Our target is a DUF4375 domain-containing protein from a Gammaproteobacteria bacterium.

Target sequence: MCAGGAFPATVGGRSKSSLAGKETPVDAALARALVEALQAEVNNGGFEQFFFNSAGDRTRETIEALSAIGAPHTASIVGRAAAKFPGGLPPEDRFARQRLLLDRVSPDSDAFSEEDAAFLEHREDLEALVSKYAG

Starting binder, a minibinder: SLFAEAYEEAKEFFEEVLGLSEEEAEEKARKLLKKLKRLSLIELAEAAEAAGFDVDSLVNKMETDEQIDKFLEENEEAARKSLEQNLERYKERQ

Computed backbone of the complex, before any changes:
């Protein structure tokens, strides 16, 4: 019924104003999908890969999902990486984001070295947190 | 092959110009080639946009290394020129 935010074809790619403020819980299926995409991309190719690929389209929502599942350290890492984009967040438009990433944010492919290293320490067990959140 | 030439030139640069060990040069050349492929994809996408194609549809299909490699191989002449130019720009900035 209210599962409209769990799939890529939903309004998830467009920011919605918070109608109930910050009290609506992040959908469990959406949180799982966003966190799994983050892990797949960063574990394979770092934050440069995450922002280059479609997972980066929903960076803000990914940070929110990390906070919701109880991963504030990882949320902070992603937030610091995202803040390196002009305006404080990567553009949702993928081609615009890719050009900005390669031309300005990480022209030498080393902009995210600290965040990559911190993420790969796996201080928070994201798989366990997602599973607990999803119930 | 298209990518082997760029890889070997990058490795040679890291070893001979920057003085890195072979192991370090191999790792950096592999990472640099991955970056150069992405730059070449975006450069070719920009050219396609100028020719009137829908670049969002194009780039949405190019996420994995295999997908990017296939696209560049299917456009080998333009990809080779782009890779060579991007590698040269990288080397000049070092």
């Amino acid at each position: 019924m209210c599962a409209g935010g769990a799939f890529p074809a939903t309004v998830g790619g467009r920011s919605k104003s918070s109608l109930a403020g910050k009290e609506t819980p992040v959908d469990a299926a959406l949180a799982r999908a966003l966190v799994e995409a983050l892990q797949a991309e960063v574990n394979n190719g770092g934050f440069e890969q995450f922002f280059f690929n479609s997972a980066g389209d929903r960076t803000r929502e990914t940070i929110e999902a990390l906070s919701a599942i109880g991963a504030p350290h990882t949320a902070s890492i992603v937030g610091r990486a995202a803040a390196k984009f002009p305006g404080g967040l990567p553009p949702e438009d993928r081609f615009a984001r890719q050009r900005l990433l390669l031309d300005r944010v990480s022209p030498d492919s080393d902009a995210f070295s600290e965040e990559d290293a911190a993420f790969l320490e796996h201080r928070e067990d994201l798989e366990a947190l997602v599973s607990k959140y999803a119930g | 092959s298209l990518f082997a030439e760029a890889y070997e030139e990058a490795k040679e640069f890291f070893e001979e110009v920057l003085g890195l060990s072979e192991e370090e040069a191999e790792e950096k050349a592999r990472k640099l080639l991955k970056k150069l492929k992405r730059l070449s994809l975006i450069e070719l996408a920009e050219a396609a946009e100028a020719a009137g194609f829908d670049v969002d549809s194009l780039v949405n299909k190019m996420e994995t290394d295999e997908q990017i490699d296939k696209f560049l191989e299917e456009n080998e002449e333009a990809a080779r020129k782009s890779l060579e130019q991007n590698l040269e720009r990288y080397k000049e900035r070092q």

Every structure and binding outcome here is predicted, and nothing has been measured.

We begin with three mutations to the binder: glutamate in place of Ile42, asparagine in place of Glu46 and arginine in place of Glu63. The model says they greatly weaken the interface, so the starting design remains our template, the best design so far. Ile42 ordinarily rests against the target's Phe52, Phe95 and Gln98, Glu46 lies on Phe95, and Glu63 pairs with the target's Arg94. The variant has no reliable pose. A charge between aromatic rings could be costly, but we cannot separate the three effects.

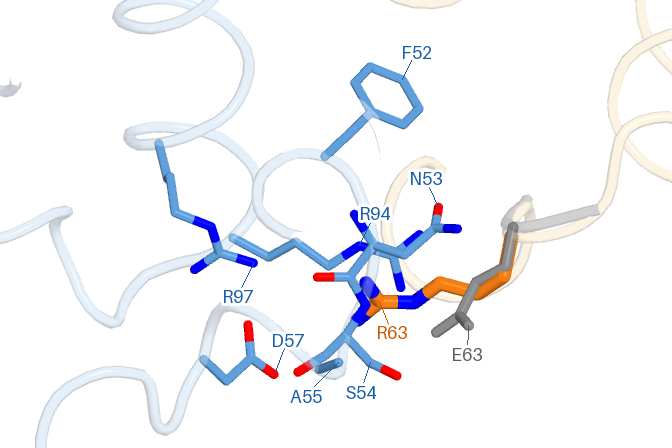
Arginine in place of Glu63, overlaid on the earlier pose near the target's Asn53, Ser54 and Arg94, with the old side chain gray, the new one orange and target residues blue. Dashes in these pictures mark polar contacts in a single prediction; the text goes by what most predictions agree on, which may be fewer bonds.

The next step puts glutamate in place of Leu39, in the binder's second helix. All told, this variant is predicted to bind more strongly, and it becomes the template. Both side chains lie against the target's Leu102, and the binder's Lys35 loses a hydrogen bond to the target's Ser106 backbone. These contacts do not explain the gain.

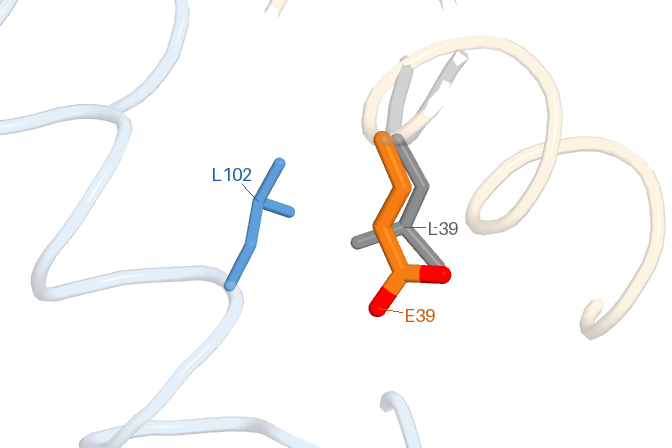
Glutamate in place of Leu39, beside the target's Leu102.

Now take isoleucine in place of Lys35, aspartate in place of Glu46 and alanine in place of Glu63. Once these are introduced, we expect a much weaker binder. In the template, Lys35 hydrogen-bonds to the target's Pro107 backbone, while Glu46 and Glu63 form salt bridges with its Arg99 and Arg94. Shorter side chains may not reach those partners, but the model cannot place this variant with confidence.

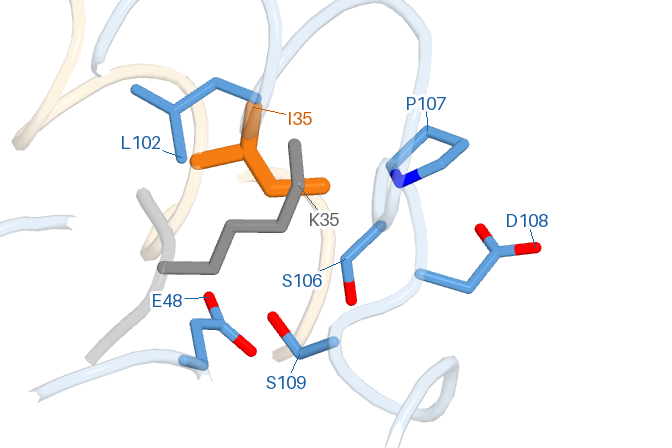
Isoleucine in place of Lys35, near the target's Leu102, Ser106 and Pro107.

Next comes isoleucine in place of Arg93, in the binder's fifth helix. Following this mutation, the target is predicted to be bound worse than by the template. The arginine forms a salt bridge with the target's Asp108 and a hydrogen bond to its Pro107 backbone. Isoleucine can do neither and finds no lasting contact, which probably accounts for the decline.

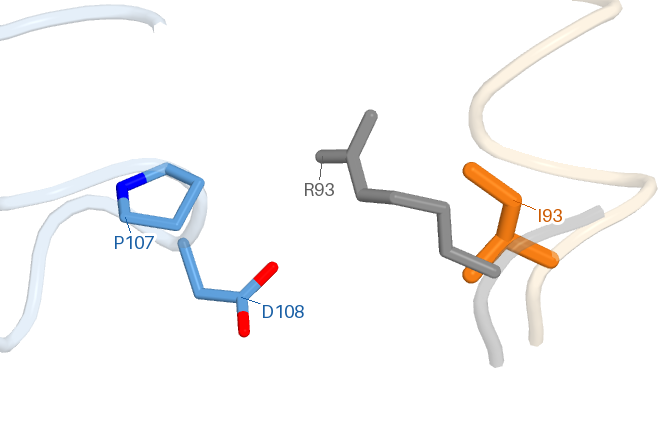
Isoleucine in place of Arg93, with the target's Pro107 and Asp108.

Consider valine in place of Lys35, histidine in place of Ile42 and tyrosine in place of Glu46. If these go ahead, the template is predicted to remain much the better binder. Valine cannot supply the hydrogen bond to the target's Pro107, histidine brings a polar ring to its Phe52 and Phe95, and tyrosine gives up the charge facing its Arg99. Any of these could matter, and no convincing pose emerges to guide us.

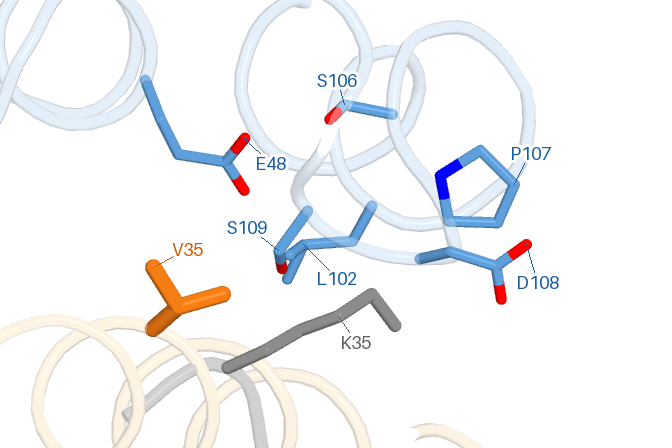
Valine in place of Lys35, near the target's Leu102, Pro107 and Ser109.

Here is a single mutation, alanine in place of Ile42. Of the two designs, the template is the better predicted binder. Isoleucine nestles among the target's Phe52, Phe95, Gln98 and Arg99, whereas alanine only grazes Gln98. The binder's Glu46 also leaves Phe95. A lone methyl group seems too small to fill this greasy patch.

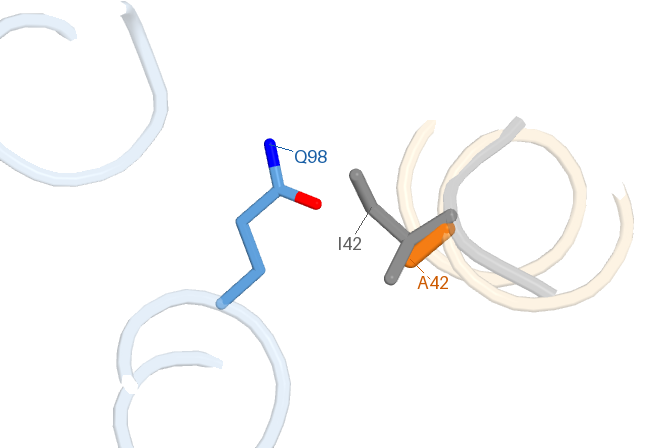
Alanine in place of Ile42 near the target's Gln98, with the old binder overlaid on the new pose.

One helical turn away, we have serine in place of Arg38. The model says this severely weakens the interface. The arginine does two jobs, pairing its charge with the target's Glu48 while lying along Phe52 and Leu102. Serine has neither the length nor the charge, which may be why the pose becomes uncertain.

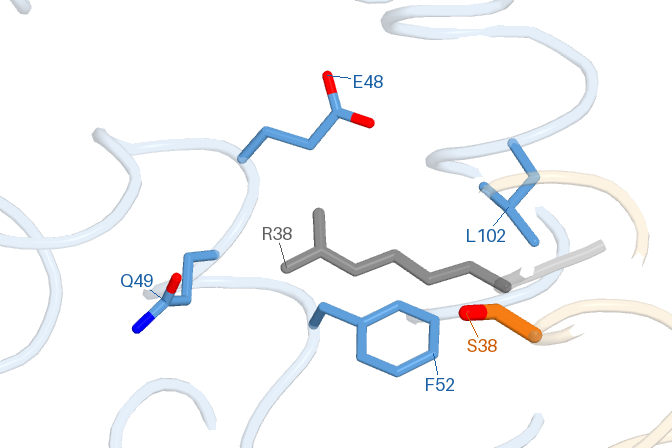
Serine in place of Arg38, facing the target's Glu48, Phe52 and Leu102.

This step combines glutamate in place of Lys34, asparagine in place of Leu41 and threonine in place of Glu63. All told, the variant is expected to bind far more weakly. Position 34 loses its hydrogen bond to the target's Gln49, and Asn41 only brushes the Phe52 ring that leucine covered. Thr63 hydrogen-bonds to the target's Asn53 and Arg94, but the salt bridge and the bonds to Ser54 are gone. The binder also shifts position, so the damage may be shared.

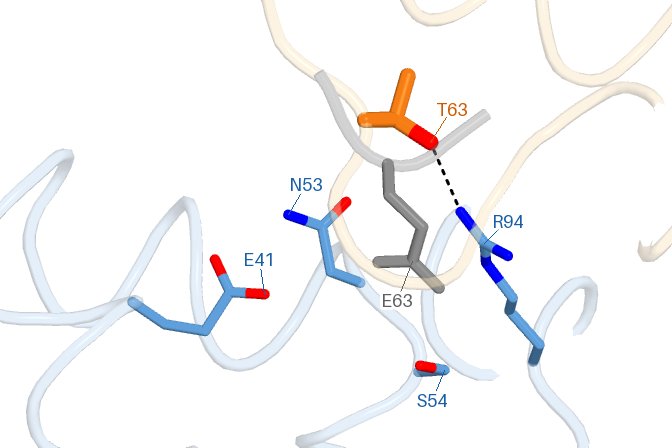
Threonine in place of Glu63, among the target's Glu41, Asn53, Ser54 and Arg94.

In the loop after the binder's third helix, we put aspartate in place of Met62. Once it is introduced, the design is predicted to be a much weaker binder. The methionine's backbone hydrogen-bonds to the target's Arg94, whereas aspartate engages Ser54. Meanwhile the binder's Ile42 comes off the target's Phe52, and its Ala45 and Val55 come off Phe95. The new hydrogen bonds appear to be poor compensation for that packing.

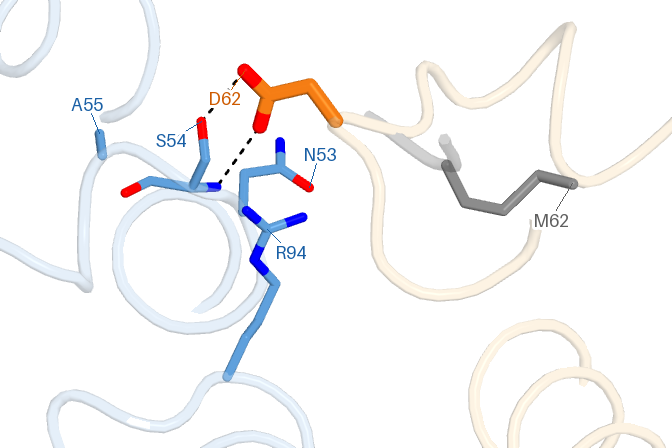
Aspartate in place of Met62 near the target's Ser54 and Arg94, with the old binder overlaid on the new pose.

Within that third helix, we try aspartate in place of Val59. Following this mutation, we expect the target to be bound worse than by the template. Valine sits against the target's Arg94 and Phe95, with a backbone hydrogen bond to the arginine. You might imagine aspartate forming a salt bridge there, but it hardly meets Arg94 and abandons Phe95. The site seems to prefer a nonpolar side chain.

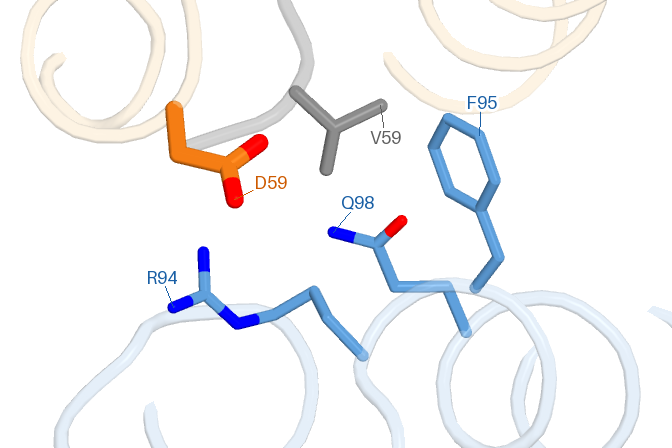
Aspartate in place of Val59, with the target's Arg94, Phe95 and Gln98.

Now take methionine in place of Lys34. If this goes ahead, the template is predicted to be roughly matched, and we keep the template. The hydrogen bond to the target's Gln49 disappears without methionine finding a partner, while the binder's Tyr90 and Gln94 pick up contacts with the target's Asp108. Either the lost bond is worth little or the gains offset it.

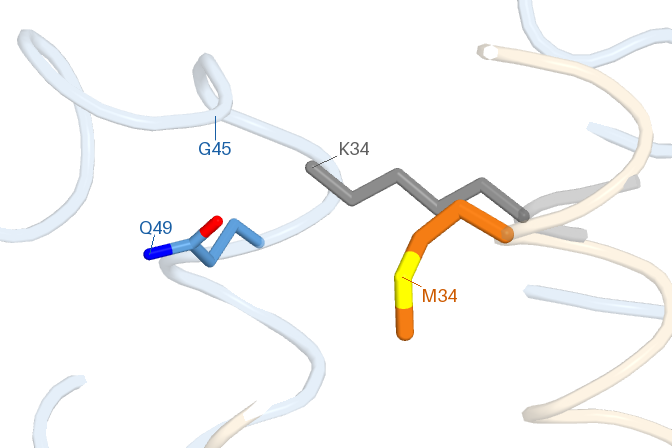
Methionine in place of Lys34, near the target's Gly45 and Gln49.

Next we have histidine in place of Arg38, tyrosine in place of Leu41 and lysine in place of the binder's Gln94. Between template and variant, the prediction favors the template. Both new rings lie on the target's Phe52, but histidine loses the arginine's contacts with Glu48 and Leu102. Lys94, like the glutamine, only skims the target's Asp108. The missing salt bridge is a plausible cause, though it is not isolated here.

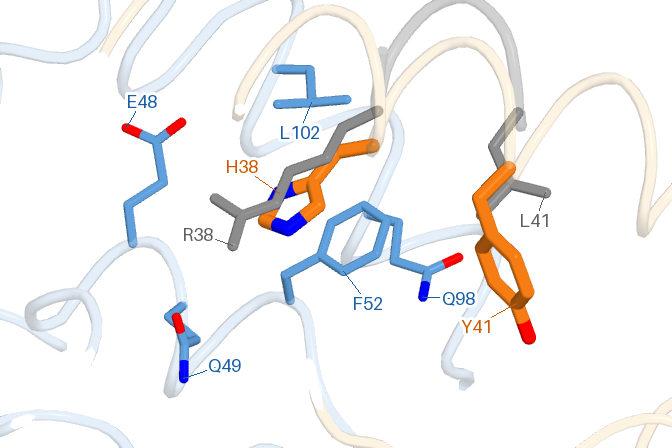
Histidine in place of Arg38 and tyrosine in place of Leu41, around the target's Glu48, Phe52 and Leu102.

Another step brings leucine in place of Lys35, glutamine in place of Val59 and tyrosine in place of Arg93. The model says the interface is much weaker, and it offers no dependable pose. We have removed two positive side chains that reach the target's loop at Pro107 and Asp108, and made the residue facing its Phe95 polar. Their individual costs remain unknown.

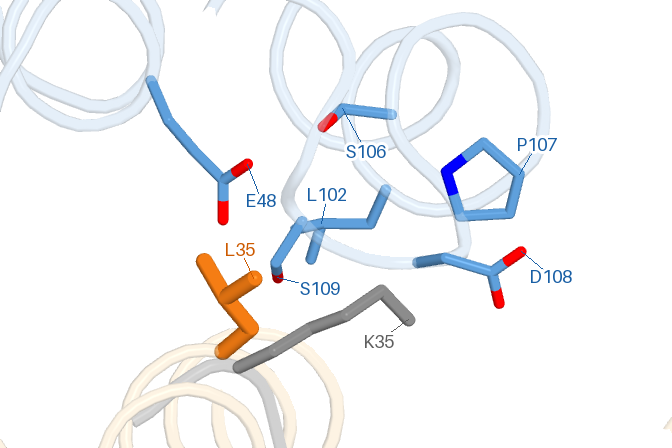
Leucine in place of Lys35, overlaid on the earlier pose near the target's Leu102 and Pro107.

We return to the second helix with glycine in place of Arg38. All told, predicted binding is far weaker, again without a settled pose. Glycine leaves nothing to meet the target's Glu48, Phe52 or Leu102, and it can loosen a helix. Since serine fares similarly, the missing arginine is the likelier explanation.

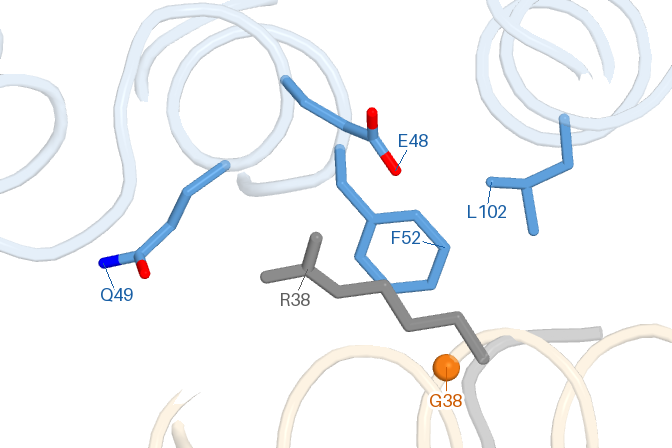
Glycine in place of Arg38, opposite the target's Glu48, Phe52 and Leu102.

Consider arginine in place of Lys34, asparagine in place of Glu63 and glutamate in place of Ile68. Once these are in, the computed result is a far weaker binder. Arg34 preserves the hydrogen bond to the target's Gln49, and position 68, in the fourth helix, stays at the fringe of its Phe52. The conspicuous change is at Asn63, which lets go of the target's Asn53 and Ser54 and scarcely reaches Arg94. That is a suspect, though the other mutations may contribute.

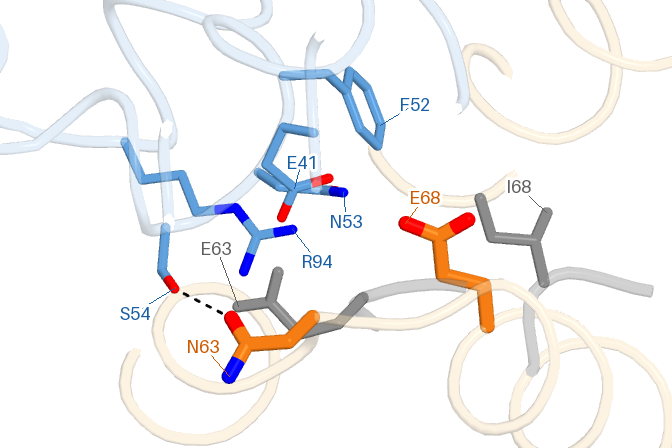
Asparagine in place of Glu63 and glutamate in place of Ile68, near the target's Phe52, Asn53, Ser54 and Arg94.

Now we put phenylalanine in place of Tyr7, leucine in place of Glu39 and asparagine in place of Met62. Following these mutations, the target is predicted to be bound far worse than by the template. Position 7 has no lasting target contact either way. Leu39 lies against the target's Arg99 and Leu102, yet it undoes our earlier improvement, and Asn62 loses the backbone bond to its Arg94. The single mutations we have seen make both 39 and 62 plausible contributors.

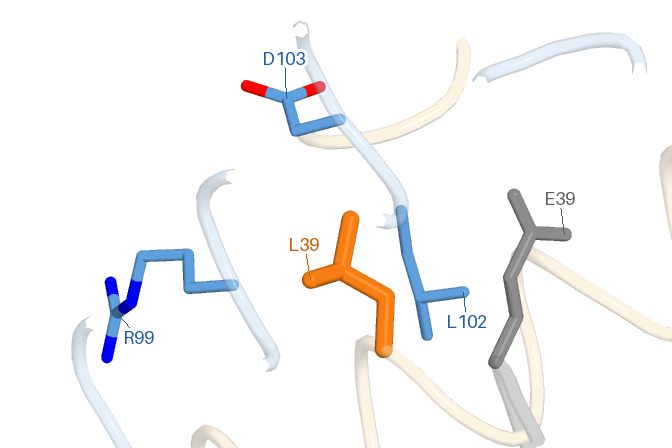
Leucine in place of Glu39, with the target's Arg99, Leu102 and Asp103.

Next is aspartate in place of Glu43, in the second helix. If this goes ahead, the template is predicted to be outperformed, so the variant takes over. Glutamate has no persistent partner, but aspartate forms a salt bridge with the target's Arg99. The shorter side chain presumably positions the same charge better. Other contacts shift too: the binder's Asn60 gains a hydrogen bond to the target's Arg94, while its Ile42 leaves Phe95.

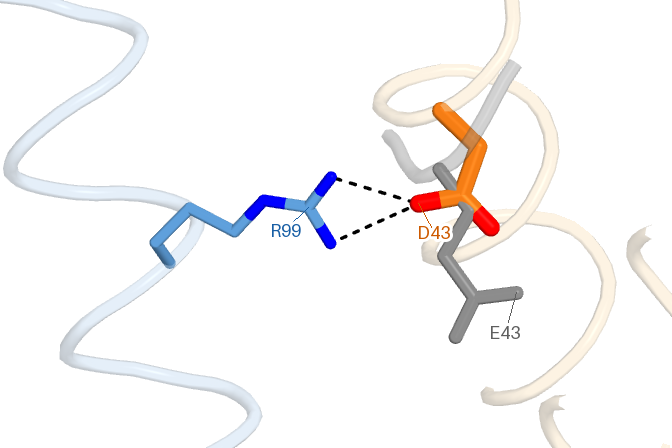
Aspartate in place of Glu43, beside the target's Arg99.

On that template, we put valine in place of Ile42, leucine in place of Val59 and arginine in place of Glu63. Of the two, the better predicted binder is the variant, and all three mutations carry forward. Val42 regains the target's Phe95 while keeping Phe52, and Leu59 maintains the packing on Arg94 and Phe95. Arg63 gives up the bonds to Ser54 and Arg94, but turns a repulsion from the target's Glu41 into a salt bridge. The binder's Lys31 also pairs with the target's Asp110. No one mutation can claim the gain, though Arg63, which we met in the first step, evidently can work in a different setting.

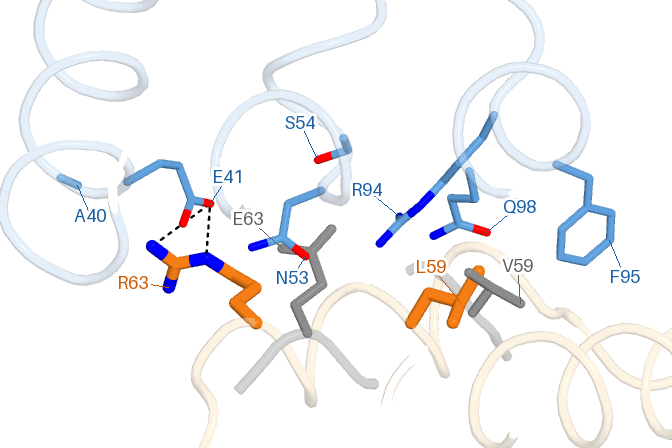
Arginine in place of Glu63 and leucine in place of Val59, with the target's Glu41, Asn53, Arg94 and Phe95.

Then we try glutamine in place of Glu46. The model says the interface is about as strong as before, and the template stays. Glutamine still rests on the target's Phe95 and replaces the salt bridge to its Arg99 with a hydrogen bond. The charge seems dispensable here, perhaps because the binder's Asp43 already pairs with that arginine.

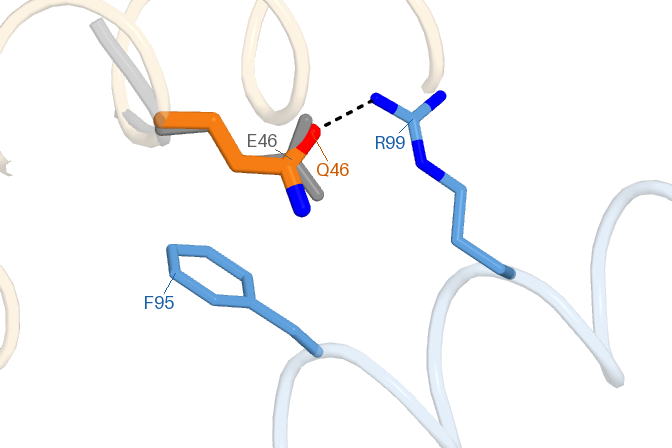
Glutamine in place of Glu46, against the target's Phe95 and Arg99.

The best design overall carries Glu39, Val42, Asp43, Leu59 and Arg63. It is predicted to bind far better than the starting design, with a confidently modelled interface.

Final sequence: SLFAEAYEEAKEFFEEVLGLSEEEAEEKARKLLKKLKRESLVDLAEAAEAAGFDVDSLLNKMRTDEQIDKFLEENEEAARKSLEQNLERYKERQ

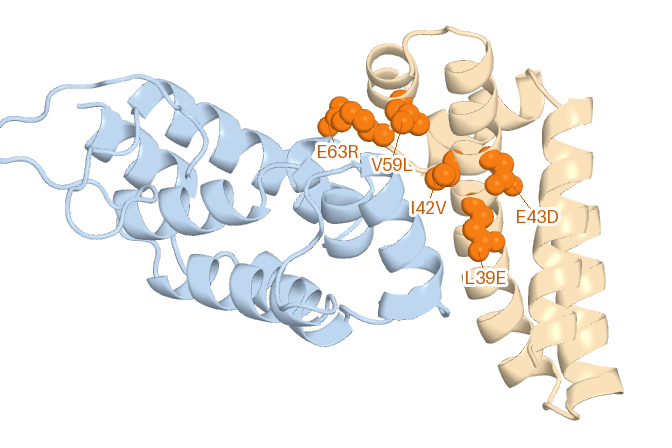
The final complex, with the target pale blue, the binder pale orange and the side chains that differ from the start as orange spheres.

So what does this target want? The predictions favor nonpolar cover for its Phe52 and Phe95, supplied by the binder's Leu41, Ala45 and Val55, a branched side chain at 42, and valine or leucine at 59. Around that core, they favor arginine at binder position 38 for the target's Glu48, aspartate at 43 for its Arg99, and arginine at 93, which reaches its Asp108 in earlier templates. Glutamate is preferred to leucine at 39, for unclear reasons, while 46 accepts glutamate or glutamine and 34 tolerates methionine.

On evidence from combined mutations only, they also favor keeping Lys35 and a long, charged side chain at 63, with arginine facing the target's Glu41 in the best design. They argue against shrinking Arg38, cutting position 42 down to alanine, and placing aspartate at 59 or 62. Above all, they disfavor new polar contacts that come at the expense of packing on the target's two phenylalanines.